# Substitutions in a nanobody against a Sphingomonas Csu type fimbrial protein

The target was a Csu type fimbrial protein from Sphingomonas: MGVPNTSPWSLRVAVLTAMVGAATIAAPASAQTKTSTLDVGATVTKNCTVSASAIAFGGIDTTSTAARDGTGGISVTCTFGAGWSAAADKGQGADATVATRQMAGPNGDVLNYGLYKDDAHTVAWGDGTGETEEIADTGNGLAQPKPIYASIMPNQQTAHAGSYADQVTVTLTY

The starting binder was a nanobody (VHH): DVQLQASGGGSVQAGGSLRLSCVASQNIFDAWAVGWYRQVPGSQRERVALILGDNIKYAGSVEGRFTISRDNAKNSIYLQMNNLKPEDSAVYYCRALNGDAYWGQGTQVTVSS

A model of the two together, with the target as the first chain:
Amino acid sequence: MGVPNTSPWSLRVAVLTAMVGAATIAAPASAQTKTSTLDVGATVTKNCTVSASAIAFGGIDTTSTAARDGTGGISVTCTFGAGWSAAADKGQGADATVATRQMAGPNGDVLNYGLYKDDAHTVAWGDGTGETEEIADTGNGLAQPKPIYASIMPNQQTAHAGSYADQVTVTLTY
Amino acid sequence: DVQLQASGGGSVQAGGSLRLSCVASQNIFDAWAVGWYRQVPGSQRERVALILGDNIKYAGSVEGRFTISRDNAKNSIYLQMNNLKPEDSAVYYCRALNGDAYWGQGTQVTVSS
Repeated sequence: MGVPNTSPWSLRVAVLTAMVGAATIAAPASAQTKTSTLDVGATVTKNCTVSASAIAFGGIDTTSTAARDGTGGISVTCTFGAGWSAAADKGQGADATVATRQMAGPNGDVLNYGLYKDDAHTVAWGDGTGETEEIADTGNGLAQPKPIYASIMPNQQTAHAGSYADQVTVTLTY
Repeated sequence: DVQLQASGGGSVQAGGSLRLSCVASQNIFDAWAVGWYRQVPGSQRERVALILGDNIKYAGSVEGRFTISRDNAKNSIYLQMNNLKPEDSAVYYCRALNGDAYWGQGTQVTVSS
């Protein structure tokens, strides 16, 4: 039986079957197909985003000689294969540097603190100036969380009680 | 693990030129942040130049005089240093950064008056 409803071997010399008009459809060609092409295209452009989570040290005791640690992070989403670098500025402290930042408090008081790429506080996170280093990686198309480690320096016993804060601008290059 | 080998240091008189090279033991792709740093004894290490894809940054003290480049086919990073000044005397290090940081050995540059 051919591919279609009619078949070549059905056409015998002695048979004038009153094929119910179906014989006329037997000219068959097997199924015929026609094709055409549709061009479809797109362009993937390089794109990245960054977000940051807050660092909260909580309550601190400045009569202690110990440093106080905190943790936060950034999350970078970049197109697969795109290289990226995240720099941090010195923050808002008037005498801050990228290596030693300042939270502002009441009466013009400050608390000095650092931001680091590692939990041992050996690599300061910054903009590449001084001994600071940017955070960099290659995009994988998904969110890439990077922890940020922070420390309030010890021996700041003259800071008055109150709330201390800073804002650090993160700049992503890609 | 990536190993970096810096070379091309030497002595030169002020106004002269040098070209530093840094060869990696493996591919250093365009997505890697690569750069040159320098350190005078007793001072903090300073970033001189950074290249990441098409983005290039220079320290203000060297802008217009130094040019960073990379040749991915040779796993190499270069620093062309023109119009050298005595203040440019330092040990120069190359670095590749992508997640982890990889540092080259230093190469001494000495610029005499």

The site on the target included strand residues Gly83 to Ser85, Ala136 to Thr138 and Thr173, plus an acidic loop carrying Asp127, Glu131, Glu133 and Glu134. The nanobody's CDR2 lay against the target's Gly83 strand and C-terminus, its CDR3 ran along target Glu133 to Thr138, and its framework met the acidic loop.

Every structure and effect described here was computed, not measured. Numbering is sequential along each chain and follows no antibody scheme. Each design was compared with its parent, the best design up to that point.

## Design 1: L52T

L52T was predicted to bind far more weakly than the parent. In CDR2, Leu52 had rested on target Gly83, Trp84 and Ser85, whereas the threonine variant had no reliable placement on the target. A shorter, more polar side chain probably could not cover that stretch of strand.

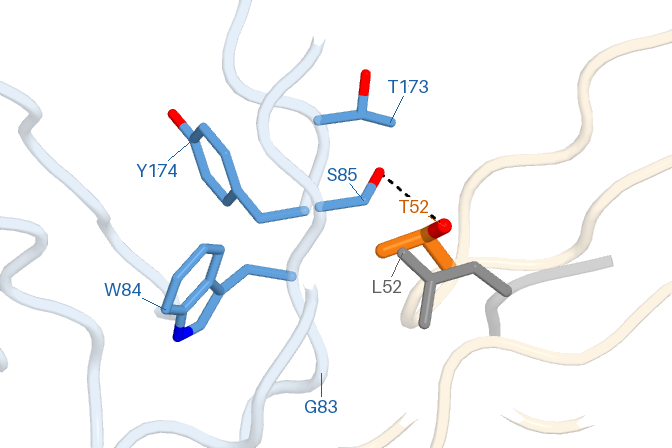
L52T, with the old side chain in gray, the new one in orange, and target Gly83, Trp84, Ser85, Thr173 and Tyr174 in blue. Each close-up shows one of several predicted models, with close polar atoms joined by dashes; the text goes by what most predictions agree on, which may be fewer bonds.

## Design 2: A31S, N55D and N98D

This combination, one substitution per CDR, underperformed badly in silico and left the binding mode uncertain. The parent's Ala31 had touched target Thr138, while its Asn55 and Asn98 had hydrogen-bonded to the target's Tyr174 backbone and Thr138, respectively. New carboxylates near the target's C-terminus and Asp137 may have been repelled, though no single substitution could be blamed.

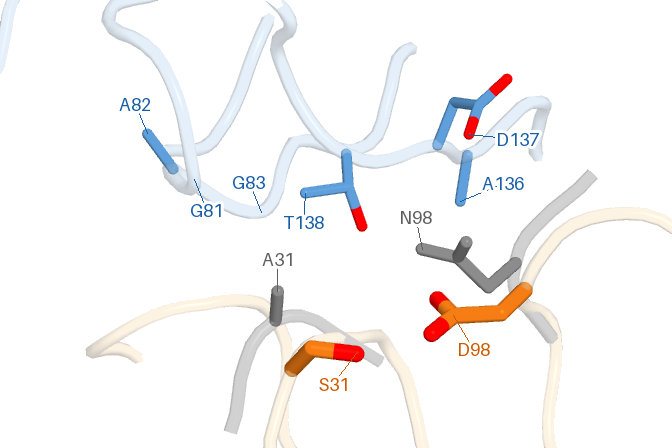
N98D and A31S laid onto the parent's pose, with target Gly81 to Gly83 and Ala136 to Thr138.

## Design 3: L50A and R95K

Much weaker binding was predicted for L50A with R95K. Leu50 in CDR2 had only grazed target Glu134, but Arg95 in CDR3 had formed a salt bridge with target Glu133. No convincing complex emerged. Lysine kept the charge, so the loss may have reflected its shorter reach, poorer packing around the binder's Ala50, or both.

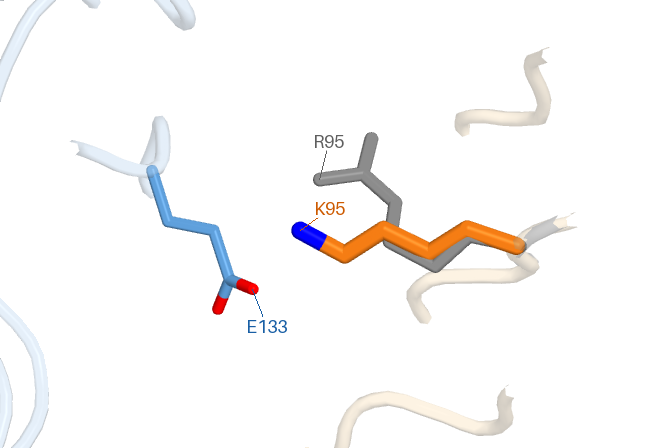
R95K superimposed on the parent's pose, with target Glu133.

## Design 4: A31S and G53D

Together, A31S and G53D outperformed the parent in silico. Gly53 in CDR2 had made no stable contact, whereas Asp53 formed a salt bridge with target Lys46. In CDR1, Ser31 gave up alanine's packing against target Thr138 and only brushed target Gly81 and Gly83. The new charge pair seemed the likelier source of the gain, but it was not tested alone. Both substitutions were carried forward.

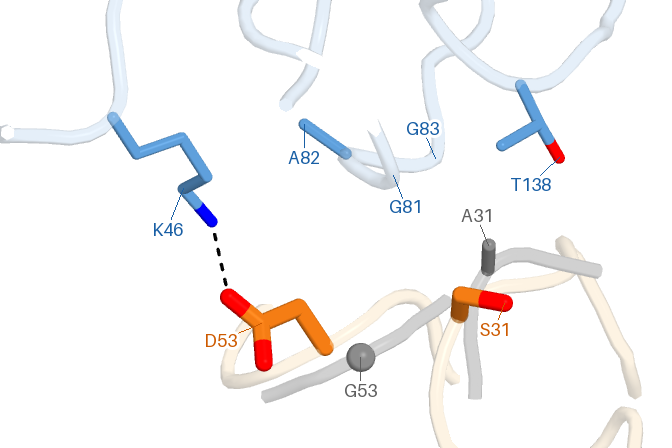
A31S and G53D with target Lys46, Gly81 to Gly83 and Thr138.

## Design 5: S31R, N55Y and N98V

With S31R, N55Y and N98V, the nanobody was expected to bind much more weakly, and it could not be placed with confidence. Its Ser31 had made little contact, but its two asparagines had supplied hydrogen bonds to target Tyr174 and Thr138. Valine's side chain cannot hydrogen-bond, and tyrosine and arginine need extra room, so lost polar contacts and crowding were both plausible.

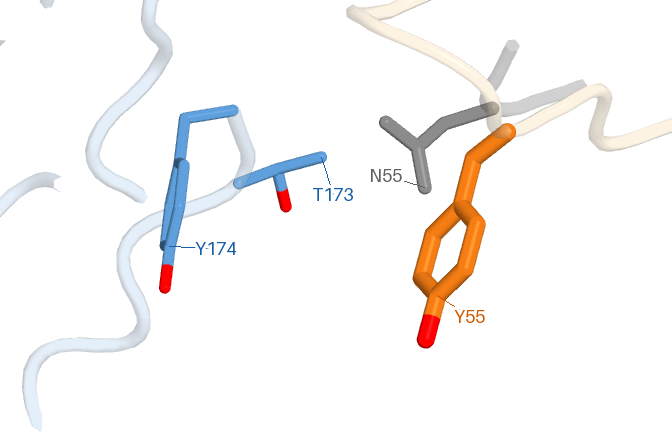
N55Y laid onto the parent's pose, with target Thr173 and Tyr174.

## Design 6: S31P, N55G and L97G

These three substitutions underperformed by a wide margin in silico, giving no dependable complex. Leu97 in CDR3 had lain against target Glu133, Glu134 and Ala136, a reminder that glutamates also offer nonpolar carbons for packing. The glycines removed that side chain and the one the binder's Asn55 had set against target Thr173 and Tyr174. They may also have loosened both loops, while proline could have distorted CDR1.

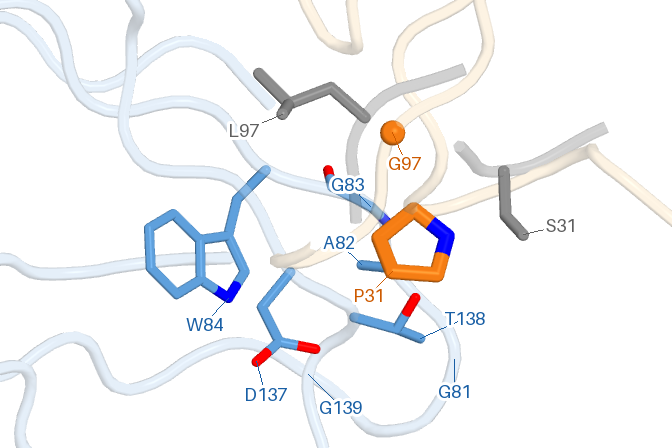
L97G and S31P overlaid on the parent's pose, with target Gly81 to Trp84 and Asp137 to Gly139.

## Design 7: G99R

G99R was predicted to bind more tightly than the parent. Gly99 in CDR3 had shared a backbone hydrogen bond with target Ala136. Arginine instead packed against target Asp137 and formed a salt bridge with it, while the binder's Tyr37 gained a hydrogen bond to the backbone of target Gly128. These contacts apparently outweighed the cost of a positive charge near target Lys146. This design became the parent.

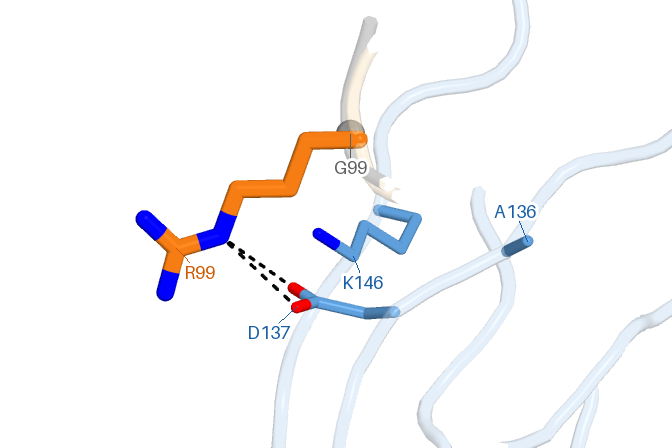
G99R with target Ala136, Asp137 and Lys146.

## Design 8: L52R, D53F and N55Q

Changing CDR2 with L52R, D53F and N55Q led to far weaker predicted binding and an unresolved interface. Arginine introduced a charge where leucine had covered target Gly83 to Ser85 and Thr173, and phenylalanine could not keep the salt bridge to target Lys46. Glutamine lengthened the side chain that had reached the backbone of target Tyr174. Any of these could have contributed.

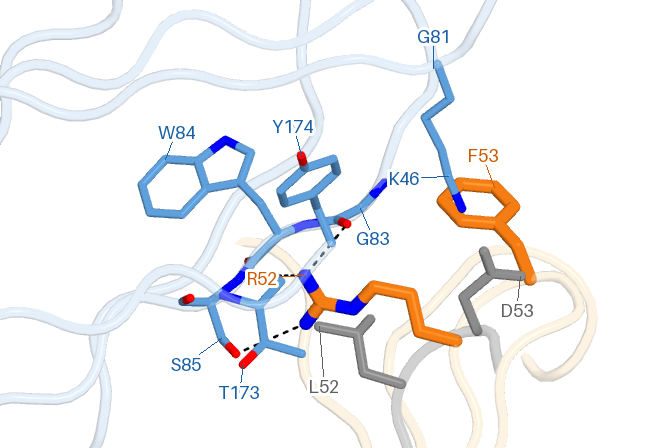
L52R and D53F with target Lys46, Gly81, Gly83 to Ser85, Thr173 and Tyr174.

## Design 9: A33N

A33N greatly underperformed the parent in silico. Ala33 in CDR1 had made no lasting contact, and asparagine only skimmed target Ser85, but the nanobody shifted. Its Trp32 settled onto target Gly83, Trp84 and Thr173, while its Tyr37, Gln44 and Arg45 lost contacts with target Gly128 and Glu131. The larger side chain may not have fitted the original orientation, and the new packing apparently did not compensate.

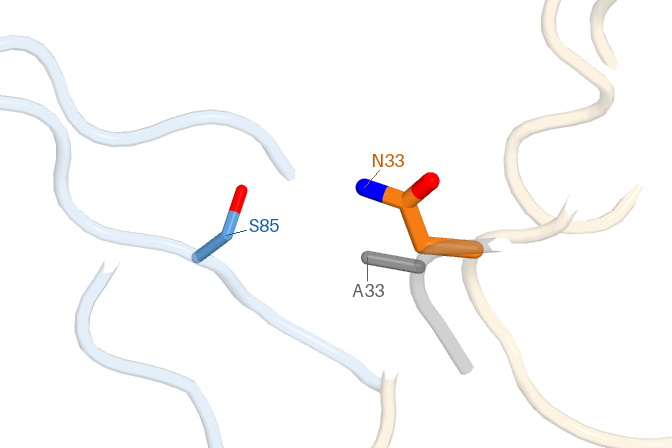
A33N with target Ser85.

## Design 10: N55D and N98Y

The N55D and N98Y pair was modelled as binding much more weakly, with no well-defined position on the target. The binder's Asn98 had fitted against target Asp137 and bonded to Thr138, a geometry that tyrosine was unlikely to reproduce. At binder position 55, aspartate lacked the amide donor that may have served the backbone of target Tyr174. The two effects were not separated.

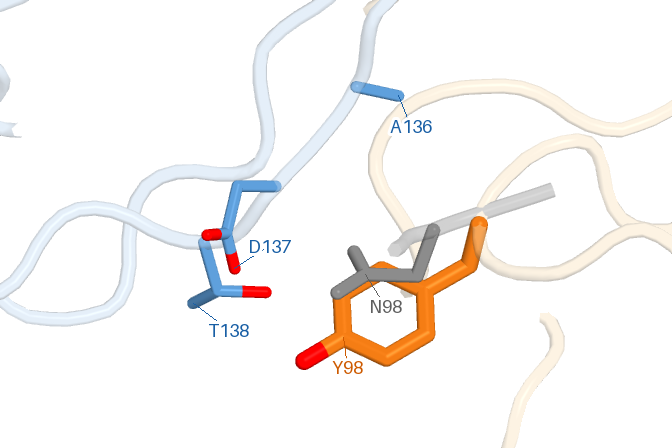
N98Y laid onto the parent's pose, with target Ala136, Asp137 and Thr138.

## Design 11: L52E

On its own, L52E underperformed severely in silico. The binder's leucine had covered target Gly83 to Ser85 and Thr173, and glutamate yielded no trustworthy arrangement. Burying a carboxylate against these uncharged residues would probably have stripped away its water with little in return.

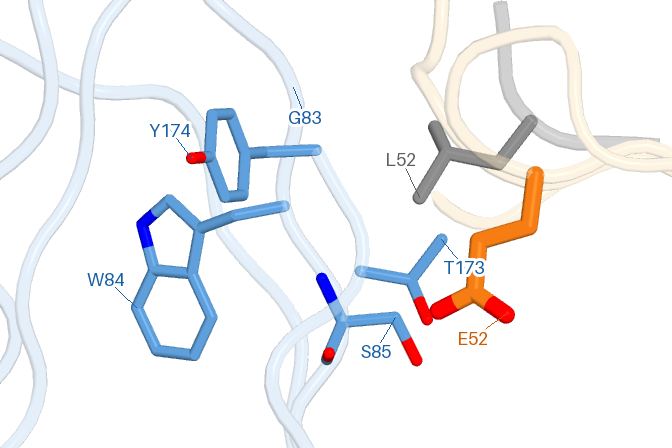
L52E superimposed on the parent's pose, with target Gly83 to Ser85, Thr173 and Tyr174.

## Design 12: F29G, L50V and D53N

Tighter binding was predicted for F29G, L50V and D53N together. Binder position 53 traded its salt bridge with target Lys46 for packing against target Gly83 and a hydrogen bond to its backbone, which glycine leaves accessible. Position 29 in CDR1 had no steady contact before or after, and Val50 in CDR2 lost leucine's faint touch on target Glu134.

Elsewhere, the binder's Ser31 gained a hydrogen bond to target Thr138, and the backbone bond from its Arg45 moved from target Glu131 to Gly130. Its Tyr37 and Gln44 let go of target Gly128 and Glu131, respectively. The gain could not be assigned to one substitution, and all three passed into the new parent.

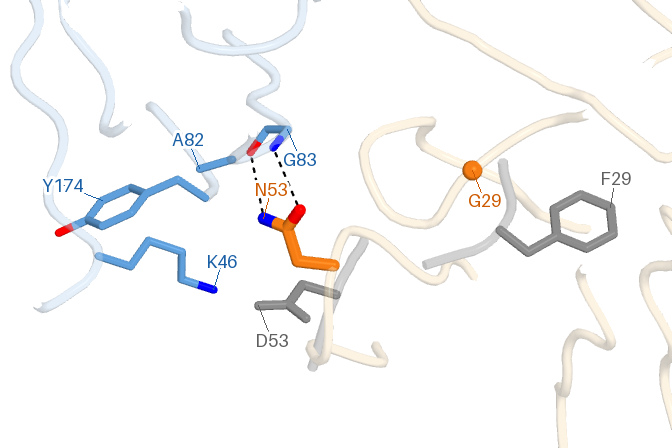
D53N and F29G with target Lys46, Ala82, Gly83 and Tyr174.

## Design 13: L52F, N53Y and N55D

This CDR2 trio underperformed the new parent heavily in silico, and its contacts could not be established. The binder's Leu52 and Asn53 had both sat against target Gly83, where two aromatic rings may have been too bulky. Replacing both asparagines also put their hydrogen bonds to the target's Gly83 and Tyr174 backbones at risk.

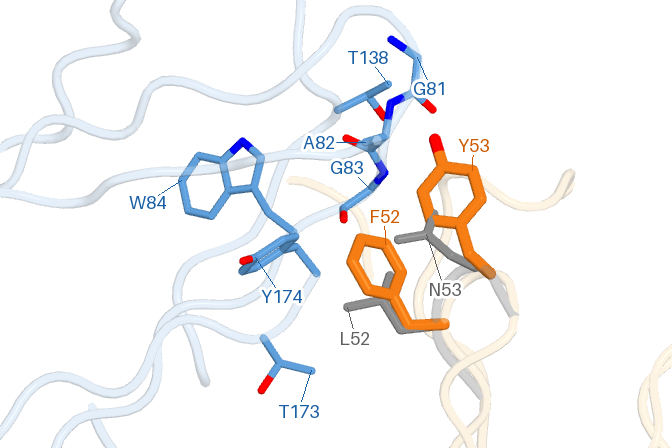
L52F and N53Y overlaid on the parent's pose, with target Gly81 to Trp84, Thr138, Thr173 and Tyr174.

## Design 14: R95P and R99D

R95P with R99D was predicted to bind far more weakly, without a credible bound structure. The two CDR3 arginines had formed salt bridges with target Glu134 (by now the partner of the binder's Arg95) and Asp137. Removing both and adding an acid probably set CDR3 at odds with this negative surface, and proline may also have strained the backbone.

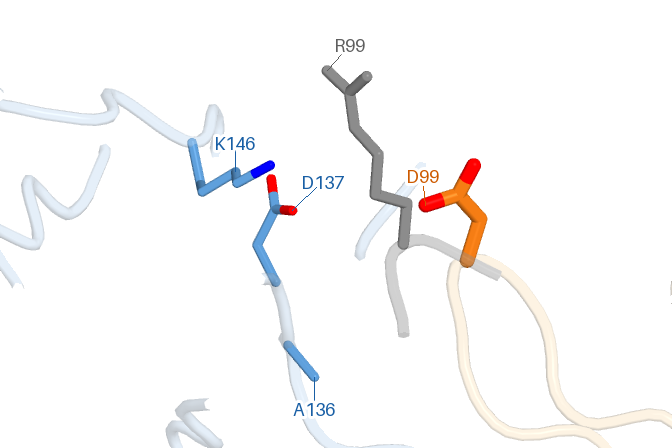
R99D laid onto the parent's pose, with target Ala136, Asp137 and Lys146.

## Design 15: D54W and R95N

Computed binding was much weaker after D54W and R95N. In the parent, Asp54 of CDR2 had paired with target Lys46, and Arg95 of CDR3 with target Glu134. Neither neutral replacement could form a salt bridge, which may explain why no clear binding mode appeared, although the share of each was unknown.

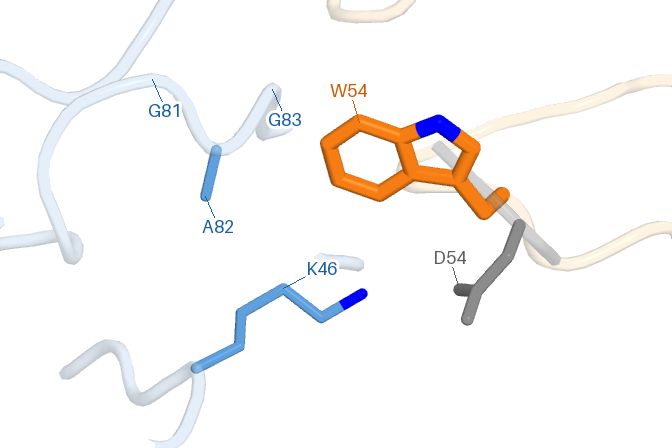
D54W superimposed on the parent's pose, with target Lys46 and Gly81 to Gly83.

## Design 16: L52Y

The single substitution L52Y underperformed sharply in silico. The binder's Leu52 had nestled against target Gly83, Trp84 and Thr173, but with tyrosine the placement became uncertain. Its long, rigid ring and hydroxyl probably did not fit the space that leucine had filled.

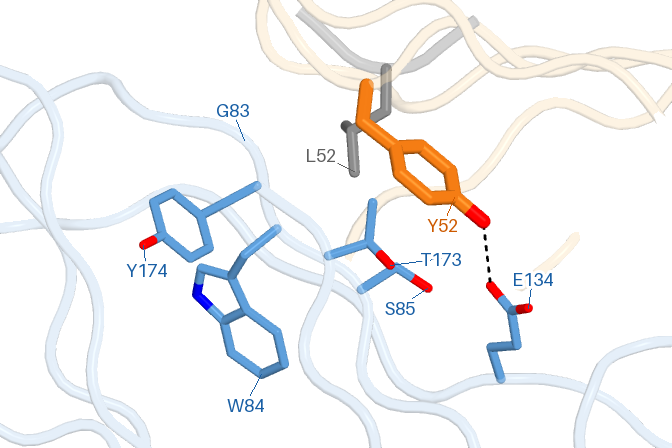
L52Y with target Gly83 to Ser85, Glu134, Thr173 and Tyr174.

## Design 17: S31A and N53R

A nanobody carrying S31A and N53R was expected to bind far more weakly, and no reliable interface was found. Alanine removed the hydroxyl that had bonded to target Thr138. Arginine replaced the compact amide at target Gly83 and may have been repelled by target Lys46. Since the starting binder had accommodated Ala31, arginine was the stronger suspect, though unproven.

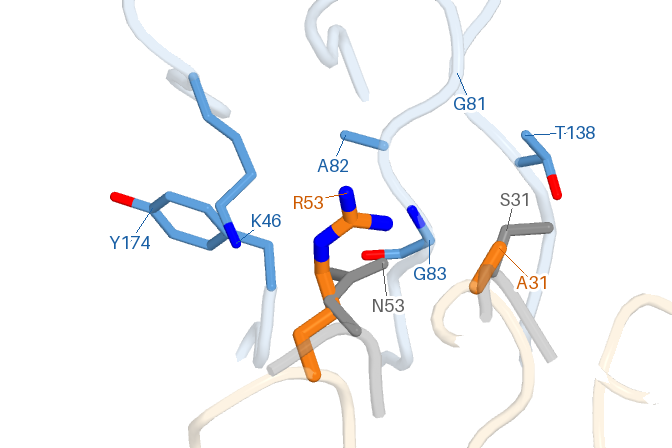
N53R and S31A with target Lys46, Gly81 to Gly83, Thr138 and Tyr174.

## Design 18: L52A

In silico, L52A underperformed the parent by a large margin and gave no settled complex. Alanine kept binder position 52 nonpolar, but a methyl group presumably could not span target Gly83, Trp84 and Thr173 as leucine had.

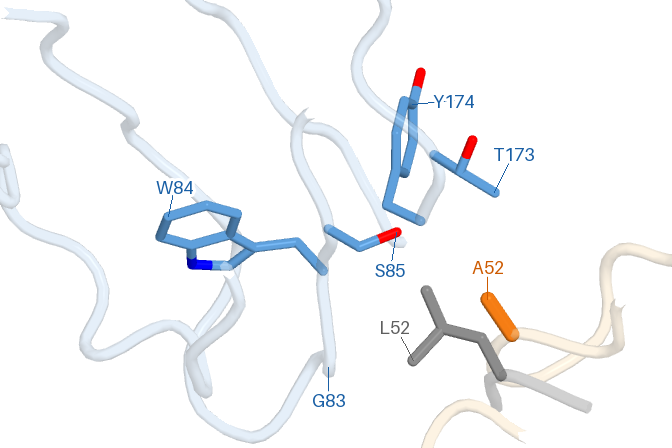
L52A with target Gly83 to Ser85, Thr173 and Tyr174.

## The resulting nanobody

Design 12 was the best overall and was predicted to bind far more tightly than the starting nanobody. It carried F29G, A31S, L50V, G53N (by way of aspartate) and G99R.

Its sequence was: DVQLQASGGGSVQAGGSLRLSCVASQNIGDSWAVGWYRQVPGSQRERVAVILNDNIKYAGSVEGRFTISRDNAKNSIYLQMNNLKPEDSAVYYCRALNRDAYWGQGTQVTVSS

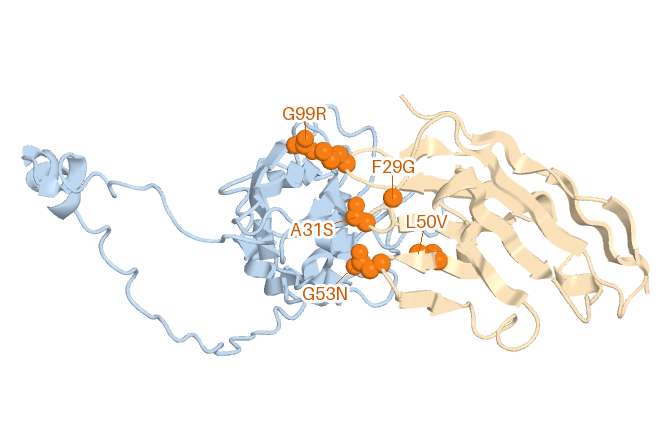
The whole final complex, with the target in pale blue, the binder in pale orange and the side chains that differ from the start as orange spheres.

## What this target wants from a binder

In CDR2, the predictions favored leucine at position 52, against target Gly83, Trp84 and Thr173. Threonine, glutamate, tyrosine and alanine each greatly weakened predicted binding, suggesting a need for a medium-sized aliphatic side chain. Around it, the best design used compact polar residues: Asn53 and Asn55 for the target's Gly83 and Tyr174 backbones, and Asp54 for target Lys46.

In CDR3, the predictions favored positive charge facing the target's acids, with Arg95 at target Glu134 and Arg99 at target Asp137. The binder's Leu97 packed along target Glu133, Glu134 and Ala136, while its Asn98 and Ser31 of CDR1 hydrogen-bonded to target Thr138. Of these, only Arg99 was tested in isolation. Framework Gln44 and Arg45 held the target loop around Gly130 and Glu131.

The predictions argued against replacing the binder's Leu52 or enlarging its Ala33 to asparagine. On the less direct evidence of combined substitutions, they also disfavored bulky residues at binder position 53, acids at 55, 98 or 99, and the loss of its Asn55, Arg95 or Asn98.